# Side-chain choices for a minibinder against 5-hydroxyisourate hydrolase

The target is a bacterial 5-hydroxyisourate hydrolase, an enzyme of uric acid breakdown. The site is a patch of β-strands and adjoining loops, and the binder is a helical protein of 80 residues.

Target sequence: MTVLNRRGLLGAGSAMLAFAALGDKKALAAGSPGLTTHVLDTANGKPGEGIKIEFSVLEGDTYKLLATVTTNADGRNAQPLLTPENMKAGKYQLVFYIGEYFTKMGAQLPNPPFLEKAVIQFGMADATAHYHVPILATPWSYTTYRGS

Starting binder: SYPRLMVLLAAHAVRAGTPEDMHRIEAAWPLLDDKGVSANEKIRVVEDLEEYFRTRFRAFYERNRSVFEEALRDLRREAQ

Predicted structure:
């Protein structure tokens, strides 16, 4: 019975609440152009607070710095890295200074660290879309994906 | 303590899940971070995630029940 509710249209109470809240955030993502990121410190099981991020756009064959931000207590840039007015289709780059972050967190890292910076190069083909580019990081690895 | 839960869920979804699993987490997370969302609504968000992960990733859920319980306990304390 409970399994049928999870597979069918029923179970709407929990799904409807999450869906309504998802609907608001999804509508913002779908109809509100912008770029956001989120740093997850998977080595320490928490958001990555106080991480420097350099955000650049590709012009010709050179990445031009557009902004430098620092993650907040939630591991997010508090504002989108681009506003809807500044959204343009193009190639972009985020550089996360994870080496100095993990050093501050007390990690015993070699000198120089294996990963000083995590670099994500990505494309935005649709200037009207919302792009979310999170990173999961340890001192030894990182993963990115296109989020929502 | 919900941030620890959310990082744990995201890490698992990247390793063993699908884009839909990650979307579920990402849709929930901003609500938990939003100071304008009541503690009671945040409790429901975590309870929905708990049900989802209990069904979707039973073994992972059973190993990590305490992380869910701690997040809910803290939110329920805030709601009082």
């Amino acid at each position: 019975m409970t399994v049928l509710n999870r597979r069918g249209l029923l179970g709407a109470g929990s799904a409807m609440l999450a869906f309504a809240a998802l609907g608001d955030k999804k509508a913002l993502a779908a109809g509100s152009p912008g770029l956001t990121t989120h740093v997850l410190d998977t080595a320490n099981g928490k958001p990555g607070e106080g991480i420097k991020i350099e955000f650049s756009v590709l012009e010709g064959d050179t990445y031009k710095l557009l902004a430098t931000v620092t993650t907040n207590a939630d591991g997010r840039n508090a504002q989108p890295l681009l506003t809807p007015e500044n959204m343009k289709a193009g190639k972009y780059q985020l550089v996360f200074y994870i080496g100095e972050y993990f050093t501050k967190m007390g990690a015993q890292l070699p000198n120089p660290p294996f990963l000083e910076k995590a670099v994500i190069q990505f494309g935005m083909a649709d200037a009207t879309a919302h792009y979310h580019v999170p990173i999961l990081a340890t001192p030894w690895s990182y993963t990115t994906y296109r989020g929502s | 303590s919900y941030p620890r839960l959310m990082v744990l869920l995201a890490a698992h979804a990247v390793r063993a899940g699908t884009p839909e699993d990650m979307h579920r987490i990402e849709a929930a997370w901003p609500l938990l971070d939003d100071k304008g969302v009541s503690a009671n609504e945040k409790i429901r968000v975590v309870e929905d995630l708990e049900e989802y992960f209990r069904t979707r990733f039973r073994a992972f859920y059973e190993r990590n029940r305490s992380v869910f319980e701690e997040a809910l306990r803290d939110l329920r304390r805030e709601a009082q």

The target's strands contribute His38, Leu40, Pro47 and Leu136 to the site, and its loops add Thr42, Asp74, Arg76, Tyr145, Gly147 and Ser148. The starting binder meets this surface with Pro3, Val7 and Val14 from helix 1, and with Met22, His23, Glu26, Trp29 and Asp33 from helix 2.

None of these binders has been made or assayed, so both structures and binding effects are predictions. Each variant is built on, and compared with, the best design so far, called the parent.

## 1. Proline in place of Asp34, asparagine in place of Asp48

This pair is predicted to impair binding severely, and the variant cannot be placed reliably on the target. In the parent, loop residue Asp34 has no consistent partner, and Asp48 in helix 3 only grazes the target's Ala15, so lost contacts explain little. Proline restricts the backbone and might distort the loop after helix 2, but the two changes cannot be separated.

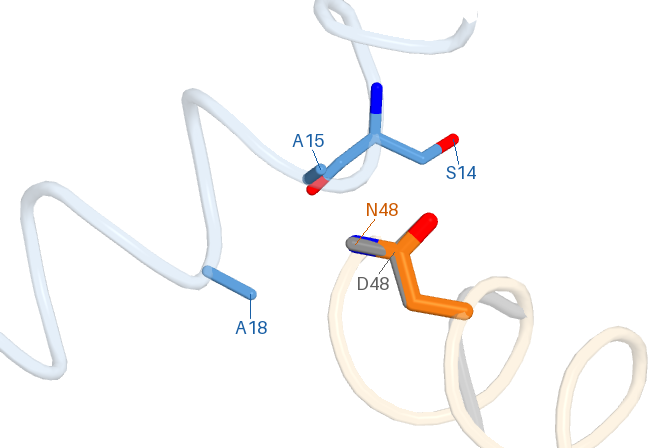
Asparagine (orange) in place of Asp48 (gray), overlaid on the parent's pose, with target residues Ser14, Ala15 and Ala18 (blue). These views use one predicted model apiece and draw its polar contacts as dashes; the text counts only contacts that most of the models share.

## 2. Glutamine in place of Glu26, lysine in place of Glu51

The variant ranks far lower, with no trustworthy binding arrangement. The parent's Glu26 hydrogen-bonds to the target's Tyr145 and Ser148 and lies against Tyr145 and Gly147. Glutamine has the same reach but no charge, which could weaken those bonds. Glu51 in helix 3 makes no regular target contact, though reversing its charge may also contribute.

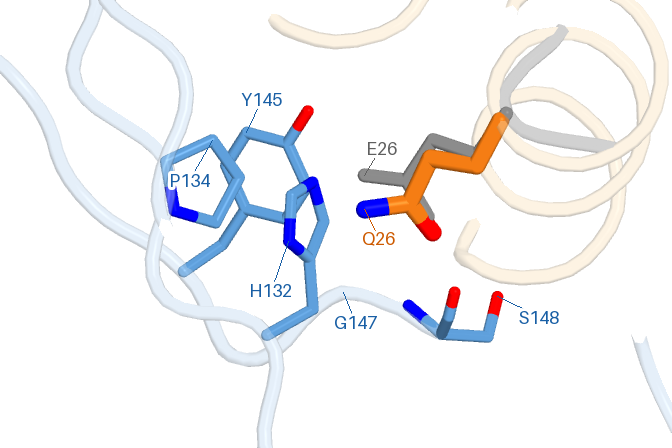
Glutamine in place of Glu26, overlaid on the parent's pose, near target residues Tyr145, Gly147 and Ser148.

## 3. Lysine in place of Leu31

This variant is expected to be a much weaker binder, and its position on the target is uncertain. Leu31 sits in helix 2 without a steady target partner, so the contacts offer no explanation. An effect on the binder's own packing is possible.

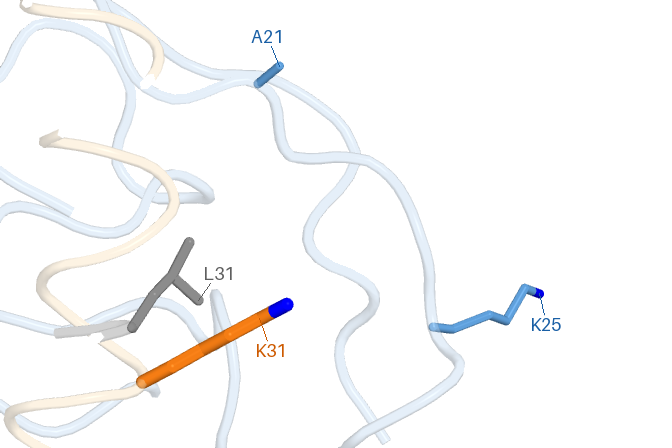
Lysine in place of Leu31, with target residues Ala21 and Lys25.

## 4. Threonine in place of Ala10

The change is predicted to improve binding. Alanine at this helix 1 position scarcely reaches the target's Leu40 and Leu136, whereas threonine packs against Leu40 and Tyr145. The larger, branched side chain probably fills space that alanine leaves open. Although binder Glu26 stops packing against the target's Tyr145, this variant becomes the parent.

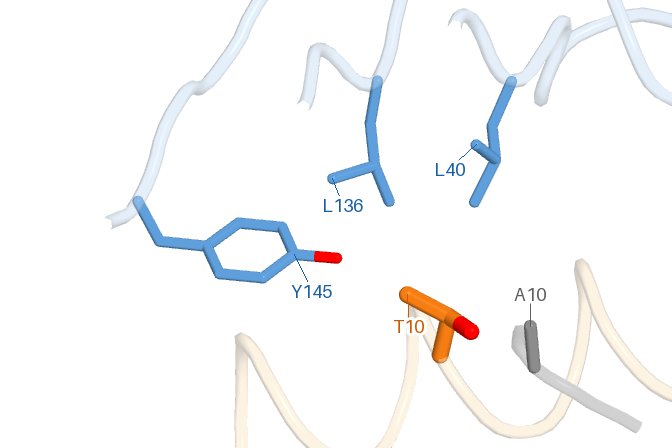
Threonine in place of Ala10, among target residues Leu40, Leu136 and Tyr145.

## 5. Isoleucine in place of Pro3, glutamate in place of His23

Together these are predicted to be very damaging, and no dependable model of the complex emerges. In the parent, Pro3 rests on the target's Pro47, and His23 hydrogen-bonds to the target's Ser148. The changes alter separate contacts on separate helices, so either or both could be responsible.

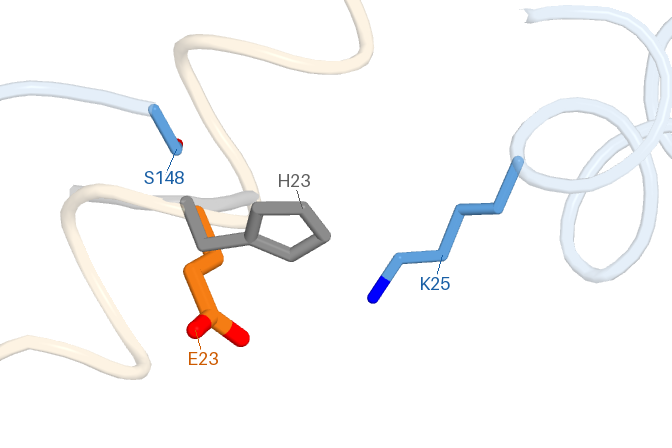
Glutamate in place of His23, overlaid on the parent's pose, with target residues Lys25 and Ser148.

## 6. Aspartate in place of Glu26

This variant ranks higher, and Asp26 is carried forward. Glutamate lies against the target's Gly147 and hydrogen-bonds to Ser148, including its backbone. Aspartate keeps the backbone bond and packs against Ser148 as the binder repositions. With the same charge on a side chain one carbon shorter, it may let helix 2 sit more comfortably against the end of the target chain.

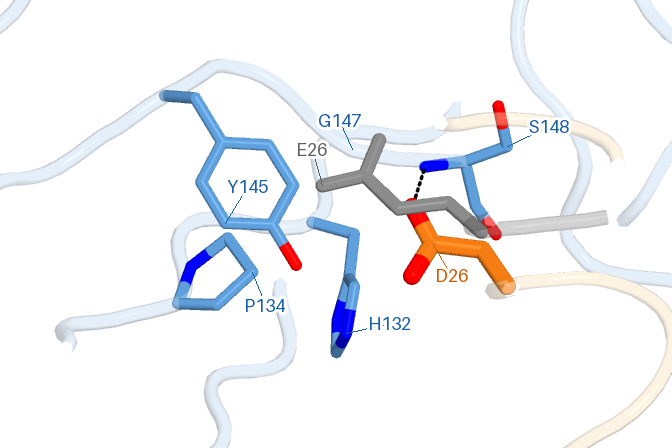
Aspartate in place of Glu26, near target residues Tyr145, Gly147 and Ser148.

## 7. Arginine in place of His23

Arginine is predicted to be tolerated, with no clear gain, so the parent stays. His23 touches the target's Leu10 and hydrogen-bonds to Ser148, while arginine merely brushes Ser148 in a shifted complex. The histidine's hydrogen bond therefore seems dispensable here.

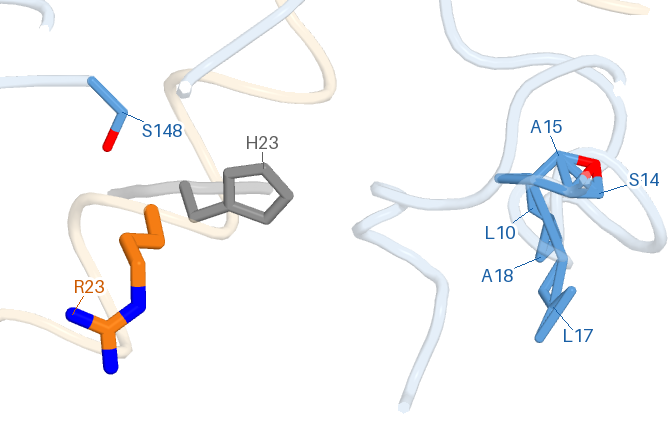
Arginine in place of His23, with target residues including Leu10 and Ser148.

## 8. Methionine in place of Trp29

A much weaker binder is expected, and the variant finds no convincing placement. Trp29 in helix 2 lies against the target's His38 and Leu40. Methionine is also hydrophobic, but its thin, flexible chain probably cannot cover that strand surface as a broad, rigid ring does.

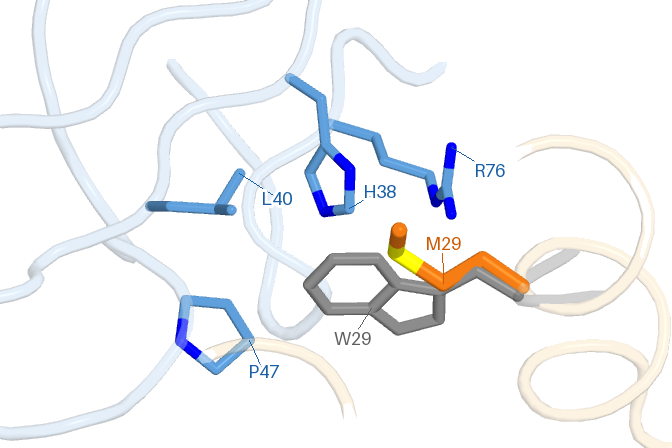
Methionine in place of Trp29, overlaid on the parent's pose, with target residues His38, Leu40, Pro47 and Arg76.

## 9. Glutamate in place of Arg4, phenylalanine in place of Met22

The combination ranks far below the parent. The binder moves, yet position 4 still only skims the target's Gly45, and position 22 still leans on Tyr145. These contacts do not account for the drop, which could come from the charge reversal in helix 1, the bulkier ring in helix 2, or both.

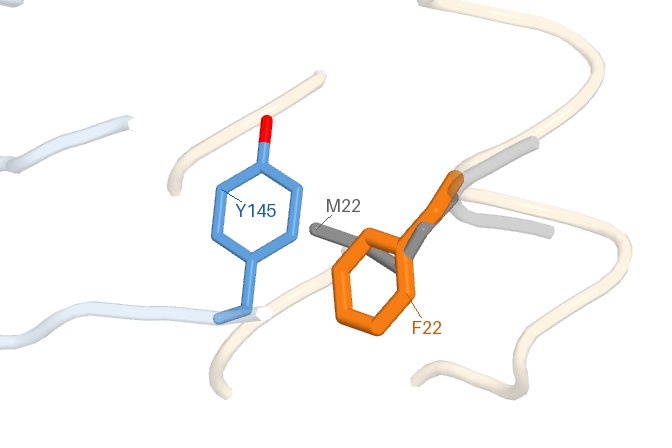
Phenylalanine in place of Met22, beside the target's Tyr145.

## 10. Aspartate in place of Pro30

This change is predicted to improve binding greatly, and it joins the parent. Proline hardly meets the target's Arg76, but aspartate forms a salt bridge with it. As the binder resettles, its Asp26 also gains a hydrogen bond and packing with the target's Tyr145. The charge pairing is a likely cause, and removing a proline, which cannot donate a backbone hydrogen bond, may also steady helix 2.

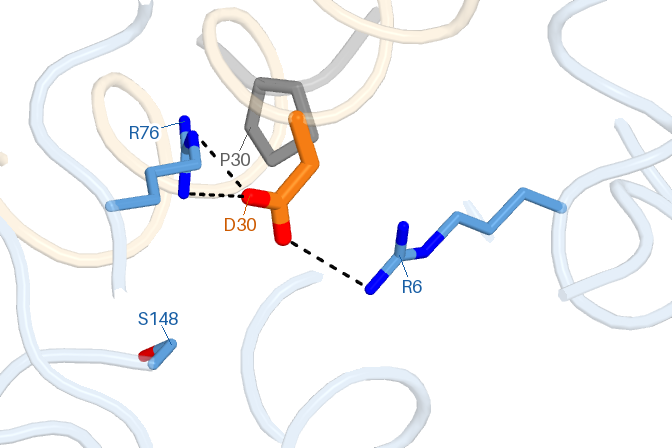
Aspartate in place of Pro30, with target residues Arg6, Arg76 and Ser148.

## 11. Glutamate in place of Ala11, asparagine in place of Asp26

These changes are predicted to be highly damaging. Glu11 in helix 1 makes fuller contact than alanine with the target's Thr42 and Leu136, but it puts a charge beside a hydrophobic side chain. Asn26 trades aspartate's bonds to the target's Tyr145 and Ser148 for one to the Gly147 backbone. The binder shifts, and its His23 loses the bond to the target's Ser148. As in variant 2, an amide at position 26 accompanies a large drop, but a second change again prevents firm blame.

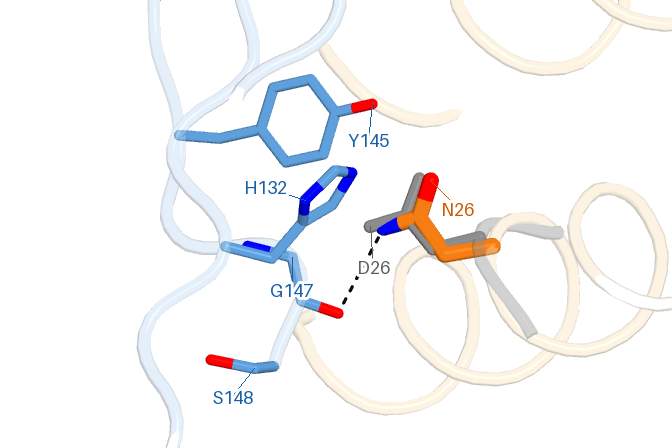
Asparagine in place of Asp26, near target residues His132, Tyr145, Gly147 and Ser148.

## 12. Serine in place of Trp29

The serine variant ranks far lower. In an altered pose, it hydrogen-bonds to the target's Arg76 but gives up tryptophan's packing against His38 and Leu40. Taken with the methionine result, this suggests that the patch needs a large aromatic surface, and that a new polar contact is poor compensation.

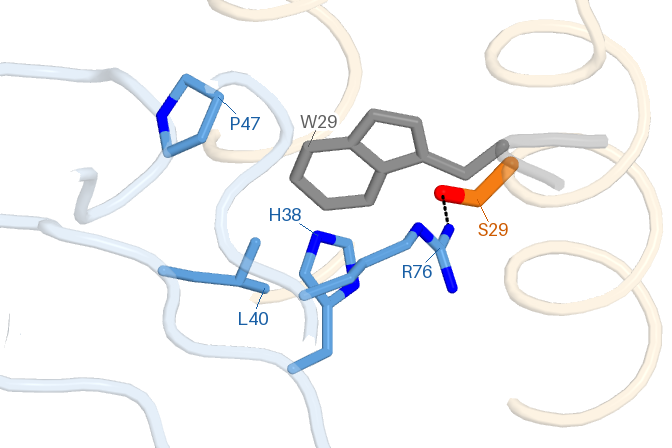
Serine in place of Trp29, with target residues His38, Leu40, Pro47 and Arg76.

## 13. Isoleucine in place of Pro3

On its own, this change is predicted to impair binding sharply. Isoleucine keeps proline's contact with the target's Pro47 and adds Lys46, but the binder shifts and its Asp26 no longer packs against the target's Tyr145. Proline's compact ring may help seat the start of helix 1. This change could explain variant 5, leaving the effect of glutamate at position 23 unknown.

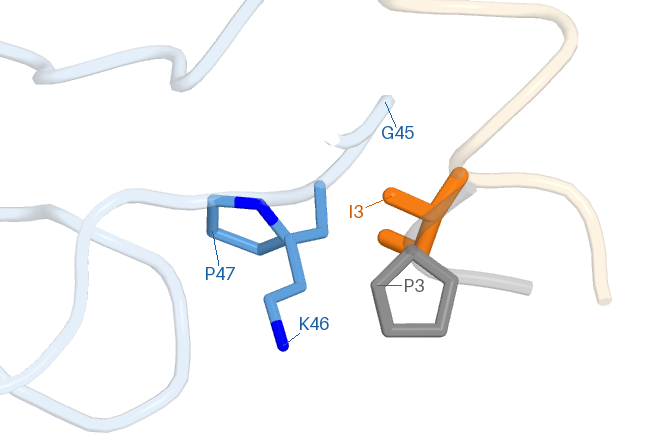
Isoleucine in place of Pro3, beside target residues Gly45, Lys46 and Pro47.

## 14. Leucine in place of Met22, lysine in place of Leu31

This variant is expected to be a stronger binder, and both changes are kept. The pose adjusts, with Leu22 lying against the target's Tyr145 as methionine does, and position 31 still lacking a regular partner. Leucine may fit the ring better, but the contacts do not show which change helps. Lys31 alone ranks far lower in variant 3, so its effect appears to depend on the surrounding sequence.

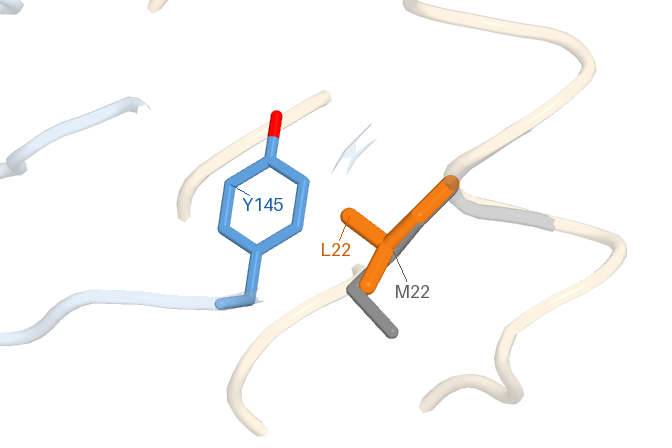
Leucine in place of Met22, beside the target's Tyr145, with the previous binder overlaid on the new pose.

## 15. Lysine in place of Asp26, glutamate in place of Asp33

The pair ranks much lower. Lys26 touches the target's His132 and Ser148, but it loses aspartate's hydrogen bonds and brings a positive charge near Arg76. Glu33 retains the salt bridge to the target's Arg76, now packing against it too, and stays close to the like-charged Asp74. The binder moves, taking its Thr10 off the target's Leu136, which it touches in the parent. The charge reversal looks the likelier cause, though it is not isolated.

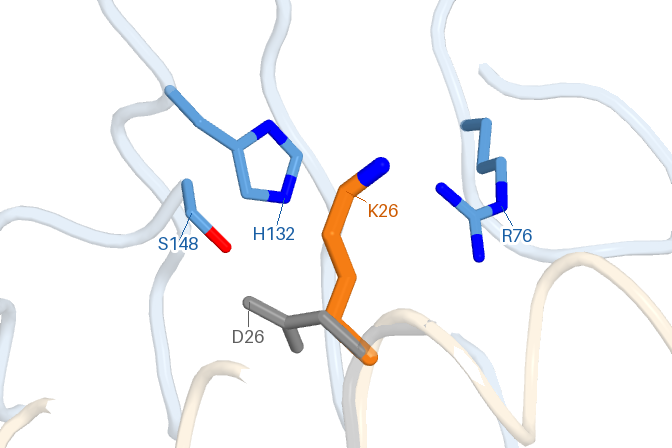
Lysine in place of Asp26, near target residues Arg76, His132 and Ser148, with the parent overlaid on the new pose.

## 16. Lysine in place of Leu22

Predicted binding is about the same, so Leu22 stays. Despite a change in pose, lysine also packs against the target's Tyr145, presumably through the hydrocarbon part of its side chain. This position seems to accept a charged tip on an aliphatic chain.

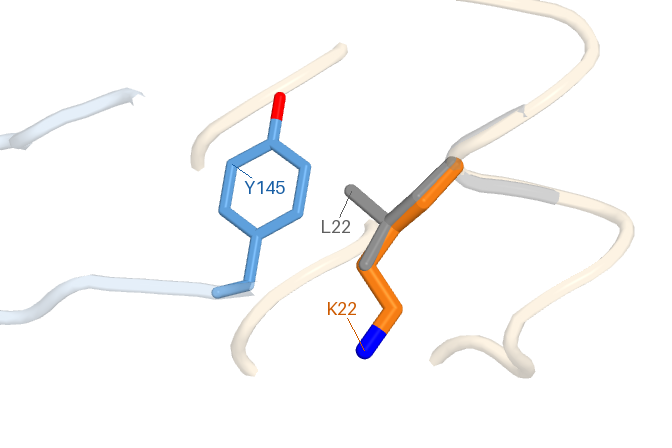
Lysine in place of Leu22, beside the target's Tyr145, with the parent overlaid on the new pose.

## 17. Histidine in place of Asp26

Histidine is predicted to be strongly damaging. It preserves the hydrogen bond and packing with the target's Tyr145 and reaches Gly147, but it loses aspartate's contacts with Ser148. The binder shifts, and its Thr10 again leaves the target's Leu136. This single change suggests that engaging the tyrosine is not enough, and that a small acid able to bond to the target's Ser148 backbone fits better.

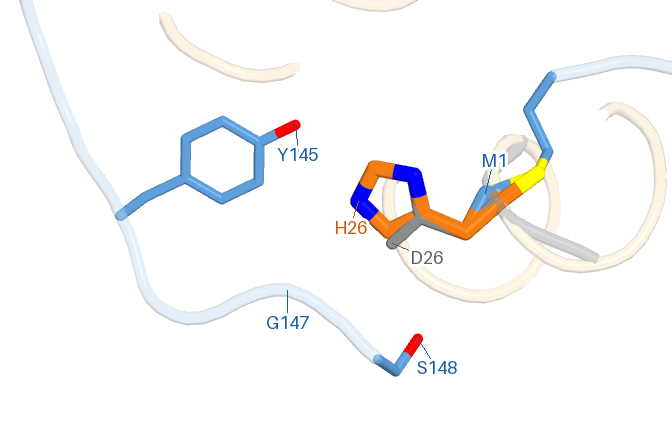
Histidine in place of Asp26, near target residues Tyr145, Gly147 and Ser148, with the parent overlaid on the new pose.

## The best design and what the target wants

Variant 14 is the best overall. It carries Thr10, Leu22, Asp26, Asp30 and Lys31, ranks far above the starting binder, and has a confidently predicted interface.

Final binder: SYPRLMVLLTAHAVRAGTPEDLHRIDAAWDKLDDKGVSANEKIRVVEDLEEYFRTRFRAFYERNRSVFEEALRDLRREAQ

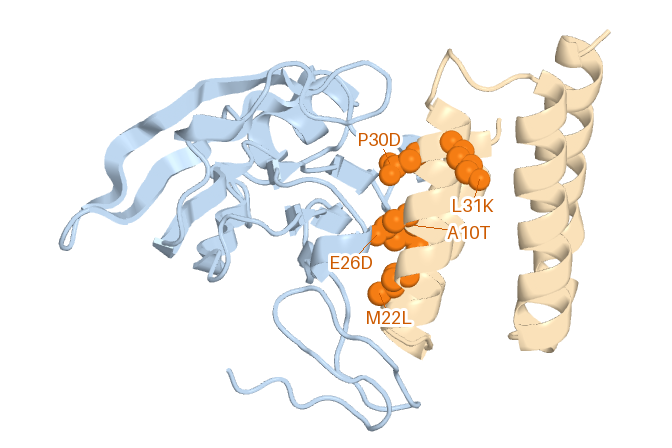
The final complex, with the target in pale blue, the binder in pale orange and the side chains that differ from the start as orange spheres.

On helix 1, the predictions favor compact side chains: proline at position 3 against the target's Pro47, and threonine at position 10 against its Leu40, Leu136 and Tyr145. Binder Val7 and Val14 complete this face, although no variant probes them.

On helix 2, they favor tryptophan at position 29 over the target's His38 and Leu40, aspartate at 26 for its Tyr145 and Ser148, and aspartate at 30 for its Arg76, which also pairs with binder Asp33. Other positions look more forgiving, with leucine or lysine serving at 22 and histidine or arginine at 23.

The predictions argue against smaller, nonaromatic replacements for Trp29, isoleucine at position 3 and histidine at position 26. Amides and lysine at 26 also look best avoided, though that evidence comes only from paired changes.